Nanobody replacements against small ribosomal subunit protein uS9

The binder covered a largely helical surface of small ribosomal subunit protein uS9, where tyrosine, phenylalanine, isoleucine and methionine side chains formed a hydrophobic patch bordered by polar and charged residues. All structures and outcomes described here were computed, and none was measured in an experiment.

Target sequence: MPSKGPLQSVQVFGRKKTATAVAHCKRGNGLIKVNGRPLEMIEPRTLQYKLLEPVLLLGKERFAGVDIRVRVKGGGHVAQIYAIRQSISKALVAYYQKYICEFMACLVHIVRPISKN

Starting nanobody: QVQLVESGGGSVQAGGSLRLSCAASGSTSRINIYGWFRQAPGKEREGVAALERGLGLTYYADSVKGRFTVSLDNAKNTVYLQMNSLKPEDTALYYCAALASKYPYPYPEDESVYWGQGTQVTVSA

A model of the two together, with the target as the first chain:
């Protein structure tokens, strides 16, 4: 069922050493991509488990309603993996923090939105 | 349908503590957010604290940060507001509210807000 009004979305950053990952999270159907590729295709494969850690820790159902698209650059492969992992976790948290803030704002006059890091 | 019943209000001296409870019944599995709101005489209703059920994320108004804590007992479908270091300015009628919708995304047609009747909190100097 389509939503009327503005789409909820957030943008966050993950970093490790010189690697920087930018994650965009919006309402969606559970898609997670990094630089246009599925999460499962990210090298090195020996560290692929670390990319799945946010999904395992935060619960798969929490990701089912969002699409997360990550762009990563800089650093080496290992640093990029950690930056991506951080960005995915931050994106989900920021998305739901905005959801709480909008709930509080819609029911009363709330002058300040919830702060995110 | 969701029903909310608040309890735990009362009178206390400044510096004291109270714990409010909000028991939810009915279609409680559909609740995504529990919220606490308050309204003092002659003032607009204001948000106090909220808890997102899935991730356990919380929100606090600046005026209560560090003093109030929201928590949830999923087994009892009861949300609590622990209020410490109470001030006369905290005197108000406190309401529990719940947003019921299918997680993970809100649809306007799929979300409903439910309110309790409120419980009075009075803090004397």
């Amino acid at each position: 069922m389509p939503s009327k009004g503005p789409l909820q979305s957030v943008q966050v950053f993950g970093r490790k050493k010189t690697a920087t990952a930018v994650a965009h999270c919006k309402r969606g159907n559970g898609l997670i991509k990094v630089n246009g590729r599925p999460l499962e295709m990210i090298e090195p494969r020996t560290l692929q488990y670390k990319l799945l850690e946010p999904v395992l820790l935060l619960g798969k159902e929490r990701f089912a309603g969002v699409d997360i698209r990550v762009r990563v650059k800089g650093g080496g492969h290992v640093a990029q993996i950690y930056a991506i992992r951080q960005s995915i976790s931050k994106a989900l948290v920021a998305y739901y923090q905005k959801y709480i803030c909008e709930f509080m704002a819609c029911l009363v006059h709330i002058v300040r939105p919830i702060s995110k890091n | 349908q969701v029903q909310l019943v608040e309890s735990g209000g009362g009178s206390v001296q400044a510096g004291g503590s109270l714990r409010l409870s909000c028991a939810a019944s009915g279609s409680t599995s559909r609740i995504n957010i529990y919220g606490w709101f308050r309204q003092a005489p002659g003032k607009e209703r204001e948000g106090v604290a909220a808890l997102e059920r899935g991730l356990g994320l919380t929100y606090y108004a600046d005026s209560v940060k560090g003093r109030f804590t929201v928590s949830l007992d999923n087994a009892k479908n009861t949300v609590y507001l622990q209020m410490n270091s109470l001030k006369p300015e905290d005197t108000a009628l406190y309401y529990c509210a719940a947003l019921a919708s299918k997680y993970p995304y809100p649809y306007p047609e799929d979300e409903s807000v439910y309110w309790g009747q409120g419980t009075q909190v009075t803090v004397s100097a």

Numbering runs sequentially along each chain rather than by an antibody scheme. Target residues are marked as such, and all others belong to the binder, whose three binding loops are CDR1, CDR2 and CDR3. At the start, Ile33 and Leu99 lay against target Tyr99 and Phe103, framework Phe37 met target Phe103 and Met104, and CDR2 covered target Tyr96 and Ile100. Each variant was compared with the parent sequence, the best design up to that point.

1. Leu55 to Ile with Glu111 to Gln left predicted affinity about the same. In CDR2, isoleucine kept target Leu58 and Tyr96 and added target Arg62 and Val93, while in CDR3, glutamine preserved the hydrogen bond to target Tyr99. These conservative replacements apparently did the same jobs as the originals and were not kept.

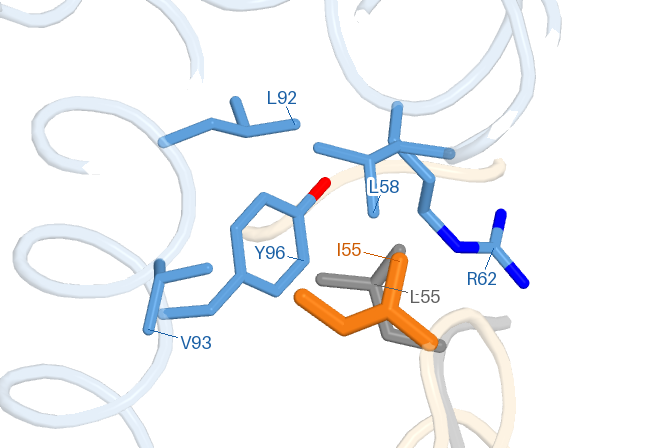
Leu55 to Ile, with the old side chain in gray, the new one in orange, and target Leu58, Arg62, Val93 and Tyr96 in blue. The close-ups each come from a single predicted structure, whose polar contacts are dashed; only those that persist from model to model count as bonds in the text.

2. Pro108 to Tyr, in CDR3, raised predicted affinity greatly. Proline had made no steady contact, whereas tyrosine lay against target Pro6, Gln8, Tyr95 and Tyr99. The binder shifted, and Pro106 reached target Tyr95. The gain may have come from the new packing, from lifting proline's restriction on the backbone, or both. This variant became the parent sequence.

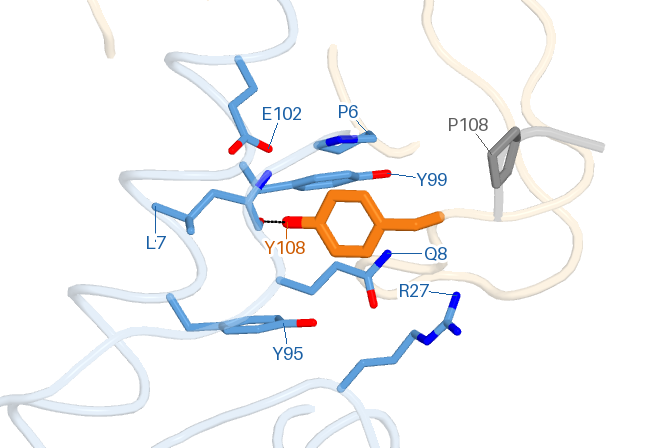
Pro108 to Tyr near target Pro6, Gln8, Tyr95 and Tyr99, with the old binder laid onto the new pose.

3. Leu99 to Ile with Glu109 to Arg was strongly disfavored by the calculation. Isoleucine, in CDR3, kept target Phe103 but traded target Tyr99 for target Leu107 as the binder moved. Glu109 had formed a salt bridge with target Arg27, and arginine put a like charge there instead. Repulsion plausibly contributed, although neither replacement was tested alone.

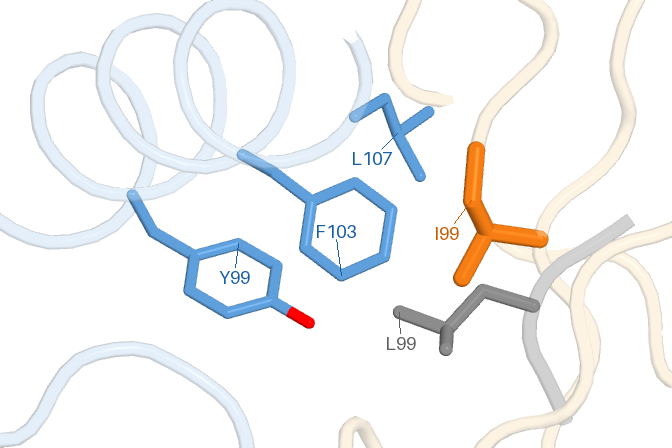
Leu99 to Ile beside target Tyr99, Phe103 and Leu107.

4. With Tyr108 to Pro and Glu109 to Lys, predicted affinity fell steeply. The tyrosine's packing and the salt bridge to target Arg27 both gave way to glancing contacts. Restoring proline undid the earlier favorable replacement and might have explained the fall by itself, so the cost of lysine remained uncertain.

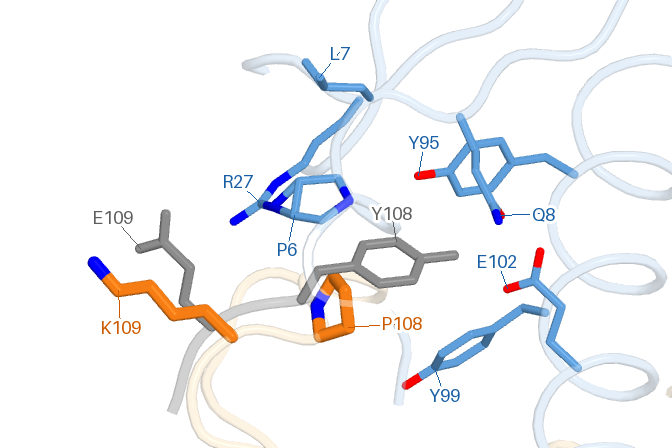
Tyr108 to Pro and Glu109 to Lys near target Pro6, Gln8, Arg27 and Tyr99.

5. Leu99 to Pro with Tyr105 to Asp was computed to be highly unfavorable. Proline retained target Phe103 but lost target Tyr99. Tyr105 had rested on target Ala64 and Gly65, whereas aspartate hydrogen-bonded to the backbone of target Lys4 in a shifted pose. A constrained backbone and a charge in place of a ring may together have reshaped CDR3.

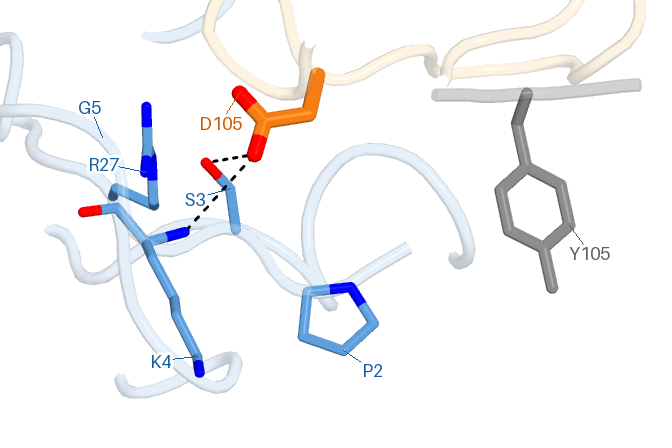
Tyr105 to Asp near target Ser3, Lys4 and Arg27, with the old binder superimposed on the new pose.

6. Gly54 to Trp with Tyr105 to Asn lowered predicted affinity sharply. Tryptophan, in CDR2, kept the backbone hydrogen bond to target Arg62 and added packing against that residue and target Tyr96. Asparagine only grazed the target, and Tyr108 lost its packing on target Gln8. Losing either glycine's flexibility or the ring at position 105 could have outweighed the added contacts.

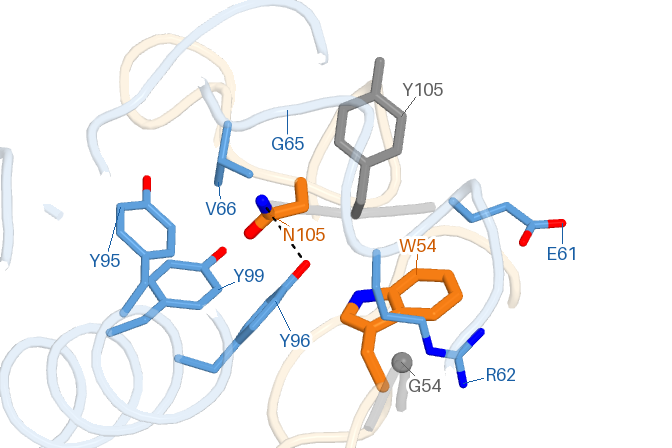
Gly54 to Trp and Tyr105 to Asn with target Arg62, Gly65, Tyr95 and Tyr96.

7. Leu99 to Phe with Glu109 to Arg brought a large fall in predicted affinity. Phenylalanine met target Phe103 and Leu107 but not target Tyr99, and arginine lay against target Ser3, with the salt bridge gone. The binder moved, and Asn32 lost its hydrogen bond to target Tyr99. A looser hold on that tyrosine may have added to the cost of reversing the charge.

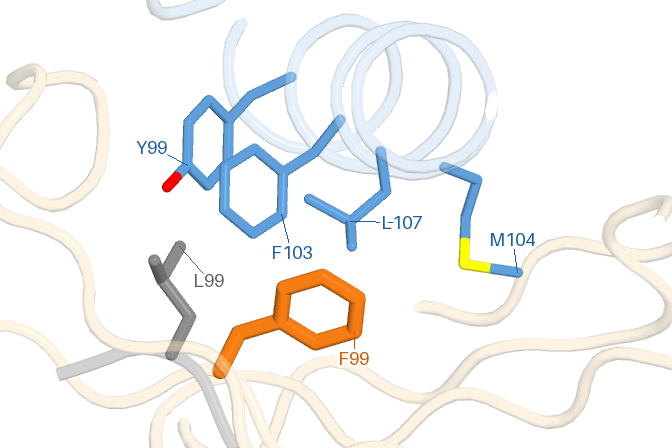
Leu99 to Phe among target Tyr99, Phe103, Met104 and Leu107.

8. Asn32 to Tyr with Leu55 to Glu was heavily disfavored. In the parent sequence, Asn32 of CDR1 hydrogen-bonded to target Tyr99, and Leu55 nestled among target Arg62, Leu92, Val93 and Tyr96. The variant could not be placed reliably, so its contacts were unknown. Crowding a small polar site and putting a charge in a mostly hydrophobic one were both possible causes.

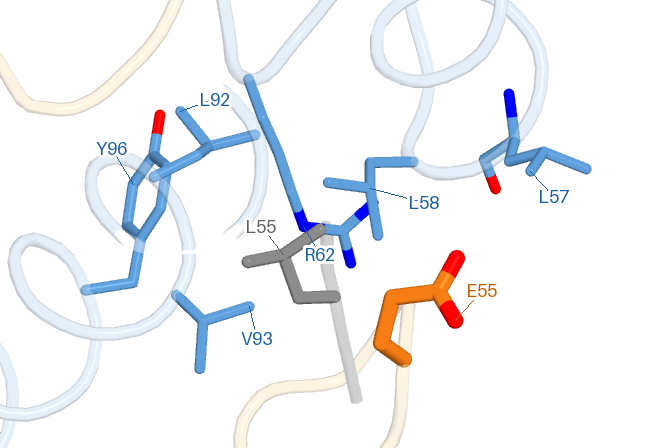
Leu55 to Glu with target Arg62, Leu92, Val93 and Tyr96.

9. Ala50 to Gly with Leu99 to Arg was favored by the calculation. Glycine, in CDR2, reduced the contact with target Met104 to a light touch. Arginine lay against both target Tyr99 and Phe103, as leucine had, and Tyr108 gained a hydrogen bond to target Gln8. Arginine's long chain and flat, cationic tip can suit aromatic neighbors, but the gain belonged to the pair. Both replacements entered the parent sequence.

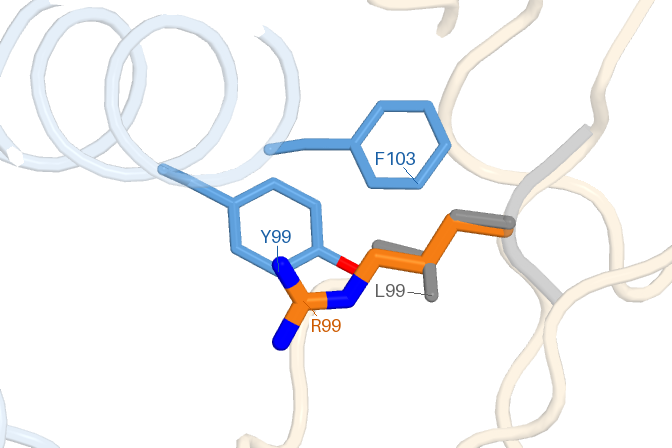
Leu99 to Arg beside target Tyr99 and Phe103.

10. After Leu57 to Tyr, in CDR2, predicted affinity fell. The ring kept leucine's contacts with target Tyr96 and Gln97 and added target Val93. However, the binder shifted, parting Pro106 from target Tyr96 and Tyr99, and Tyr105 from target Gly65. Making room for a larger side chain in one loop seemed to cost packing in another.

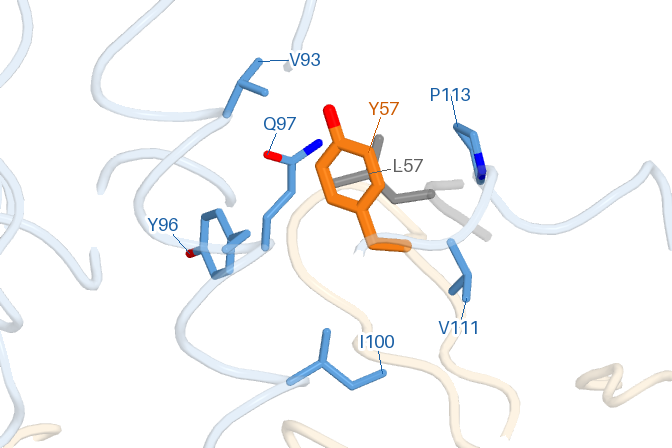
Leu57 to Tyr near target Val93, Tyr96, Gln97 and Ile100.

11. Arg99 to Leu with Tyr105 to Ser was computed to be unfavorable. Leucine still touched target Tyr99 and Phe103, but serine made no lasting contact where tyrosine had covered target Ala64 and Gly65. The pose changed and Pro106 lost packing. The ring at position 105 may have helped to seat the loop, though its effect could not be separated from that of losing arginine.

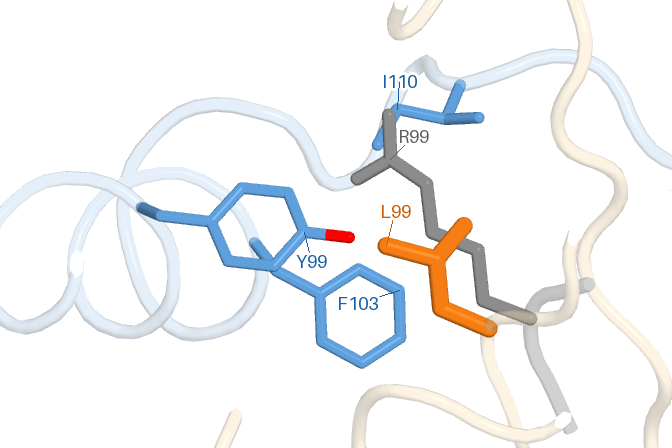
Arg99 to Leu with target Tyr99, Phe103 and Ile110.

12. Leu51 to Glu made no appreciable difference to predicted affinity. Either residue at this CDR2 position only brushed target Ile100, which probably explained why a charge was tolerated. The parent sequence stayed as it was.

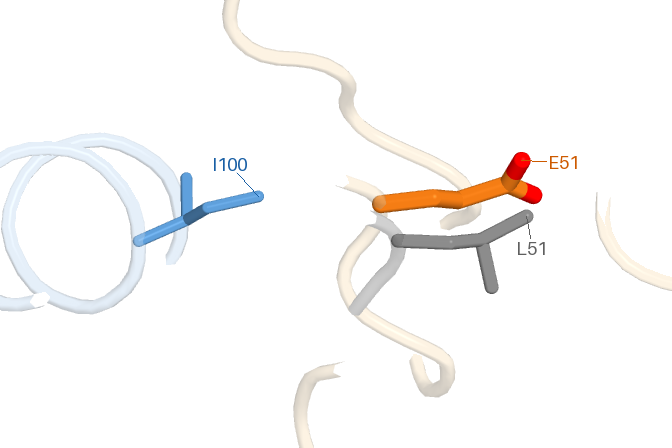
Leu51 to Glu near target Ile100.

13. When Leu51 to Glu was combined with Tyr108 to Ser, predicted affinity rose. Glu51 remained marginal to the interface, and serine gave up the tyrosine's contacts with target Gln8 and Tyr99. Its neighbors stepped in: Tyr107 gained packing against target Gln8 and Tyr95, and Pro106 regained target Tyr95. Because Glu51 alone had been neutral, serine was the likely source of the gain, perhaps because a small, unconstrained residue let the loop settle. Both replacements were carried forward.

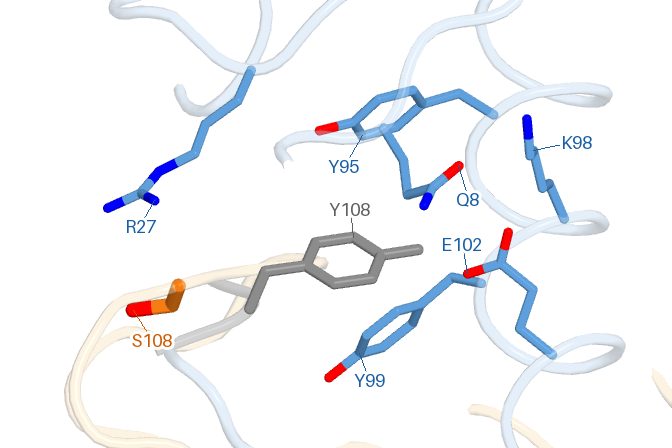
Tyr108 to Ser with target Gln8, Arg27, Tyr95 and Tyr99.

14. Gly50 to Leu with Leu57 to Tyr was computed to be very unfavorable. Gly50 had sat just within reach of target Ile100 and Met104, and Leu57 against target Tyr96 and Gln97. No dependable pose emerged to show the new contacts. Excess bulk in CDR2 was a reasonable inference, since Tyr57 had already been disfavored alone.

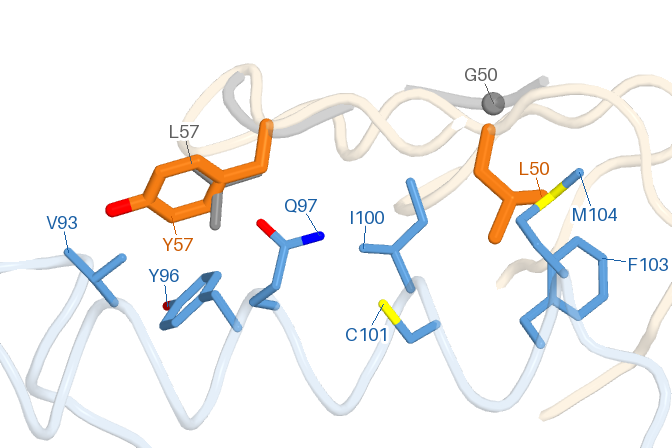
Gly50 to Leu and Leu57 to Tyr near target Tyr96, Gln97, Ile100 and Met104, with the variant laid onto the earlier design's pose.

15. Pro106 to Trp cut predicted affinity severely. Proline had fitted against target Tyr95, Tyr96 and Tyr99, whereas tryptophan left that cluster and merely skimmed target Ala64 and Gly65. Proline's compact ring often stacks well on aromatic faces, and here it probably supplied both a close fit and a bend in CDR3 that tryptophan could not reproduce.

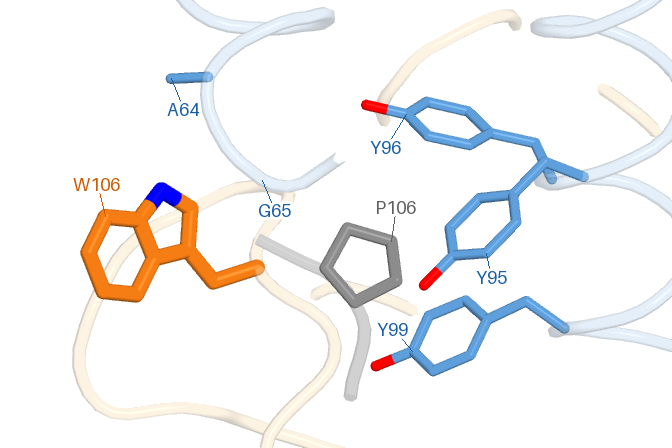
Pro106 to Trp with target Ala64, Gly65, Tyr95, Tyr96 and Tyr99.

16. Tyr105 to Ser with Tyr107 to Ser was strongly disfavored. Tyr107 had lain against target Gln8, Tyr95 and Tyr99 and hydrogen-bonded to target Glu102, but serine retained only the backbone hydrogen bond to target Arg27. Position 105 lost target Gly65, and Pro106 came away from the target's tyrosines. The flanking rings appeared to support the proline as well as making contacts of their own.

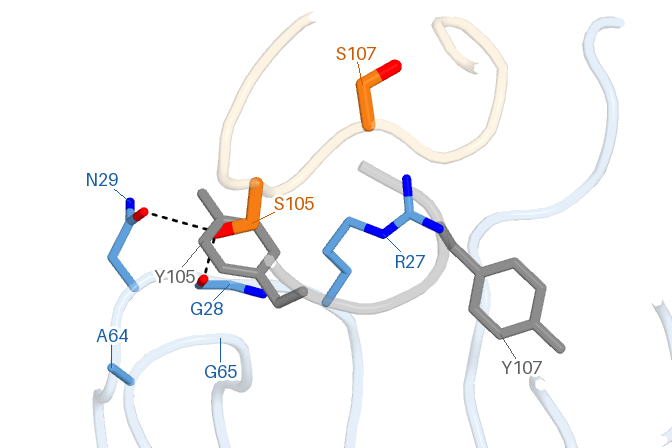
Tyr105 to Ser and Tyr107 to Ser near target Arg27, Ala64 and Gly65, with the old binder overlaid on the new pose.

17. Leu55 to Phe with Ala98 to Tyr lowered predicted affinity. Phenylalanine kept leucine's partners and added target Leu58, while position 98 in CDR3 scarcely reached target Phe103 before or after. Asn32 lost its hydrogen bond to target Tyr99, which may have mattered, but the contacts at the replaced positions did not explain the fall.

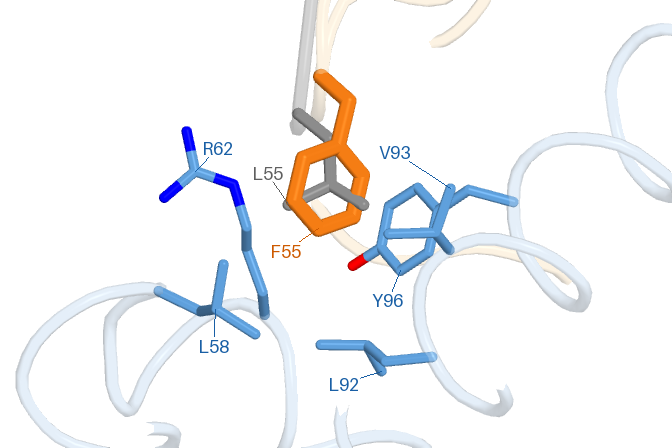
Leu55 to Phe among target Leu58, Arg62, Leu92, Val93 and Tyr96.

18. Glu109 to Gln with Val113 to Ile, both in CDR3, was computed to be roughly neutral. Glu109 by then had only a faint contact with target Arg27, so little seemed lost when glutamine made no steady one. Isoleucine met target Phe103 just as valine had. Neither replacement was kept.

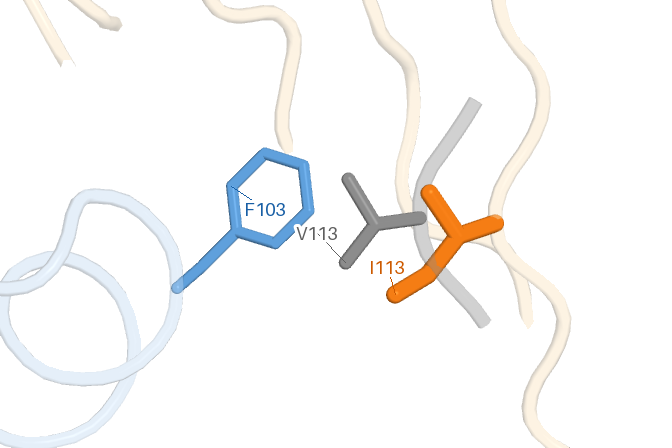
Val113 to Ile beside target Phe103.

The best design overall was variant 13, which differed from the start by Ala50 to Gly, Leu51 to Glu, Leu99 to Arg and Pro108 to Ser. Its predicted affinity was far above that of the starting nanobody, and its interface was modelled with confidence.

Final nanobody: QVQLVESGGGSVQAGGSLRLSCAASGSTSRINIYGWFRQAPGKEREGVAGEERGLGLTYYADSVKGRFTVSLDNAKNTVYLQMNSLKPEDTALYYCAARASKYPYPYSEDESVYWGQGTQVTVSA

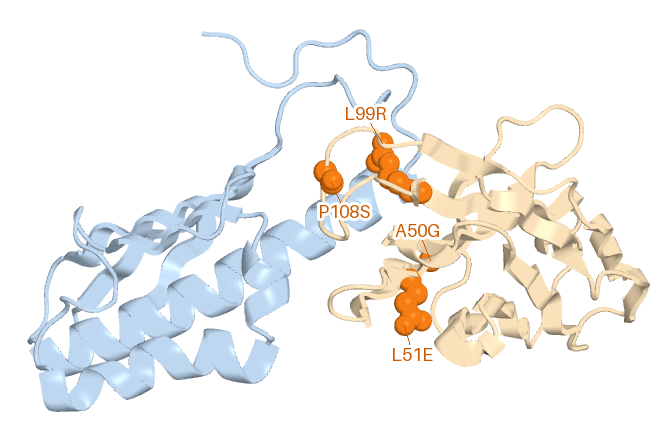
The whole final complex, with the target in pale blue, the binder in pale orange and the side chains that differ from the start as orange spheres.

The predictions favored a binder that enclosed the target's aromatic helix, especially target Tyr99. In CDR3, this meant a compact proline at 106 between tyrosines at 105 and 107, with a small serine at 108 preferred to tyrosine and both preferred to proline. Position 99 was best served by a side chain reaching both target Tyr99 and Phe103, with arginine favored in company with Gly50. Asn32 and Glu111 supplied hydrogen bonds to target Tyr99, while Ile33, Phe37, Tyr59 and Val113 provided hydrophobic cover across target Ile100, Phe103 and Met104. In CDR2, medium-sized aliphatic residues at 55 and 57 suited the surface around target Tyr96.

The calculation disfavored tryptophan at 106 and tyrosine at 57 on their own. On the weaker evidence of paired replacements, it also disfavored bulk at 32, 50 or 54, a charge or ring at 55, small polar residues at 105 or 107, and a positive charge at 109 near target Arg27. Extra contacts from a larger side chain were no guarantee of higher predicted affinity, particularly when neighboring residues lost theirs.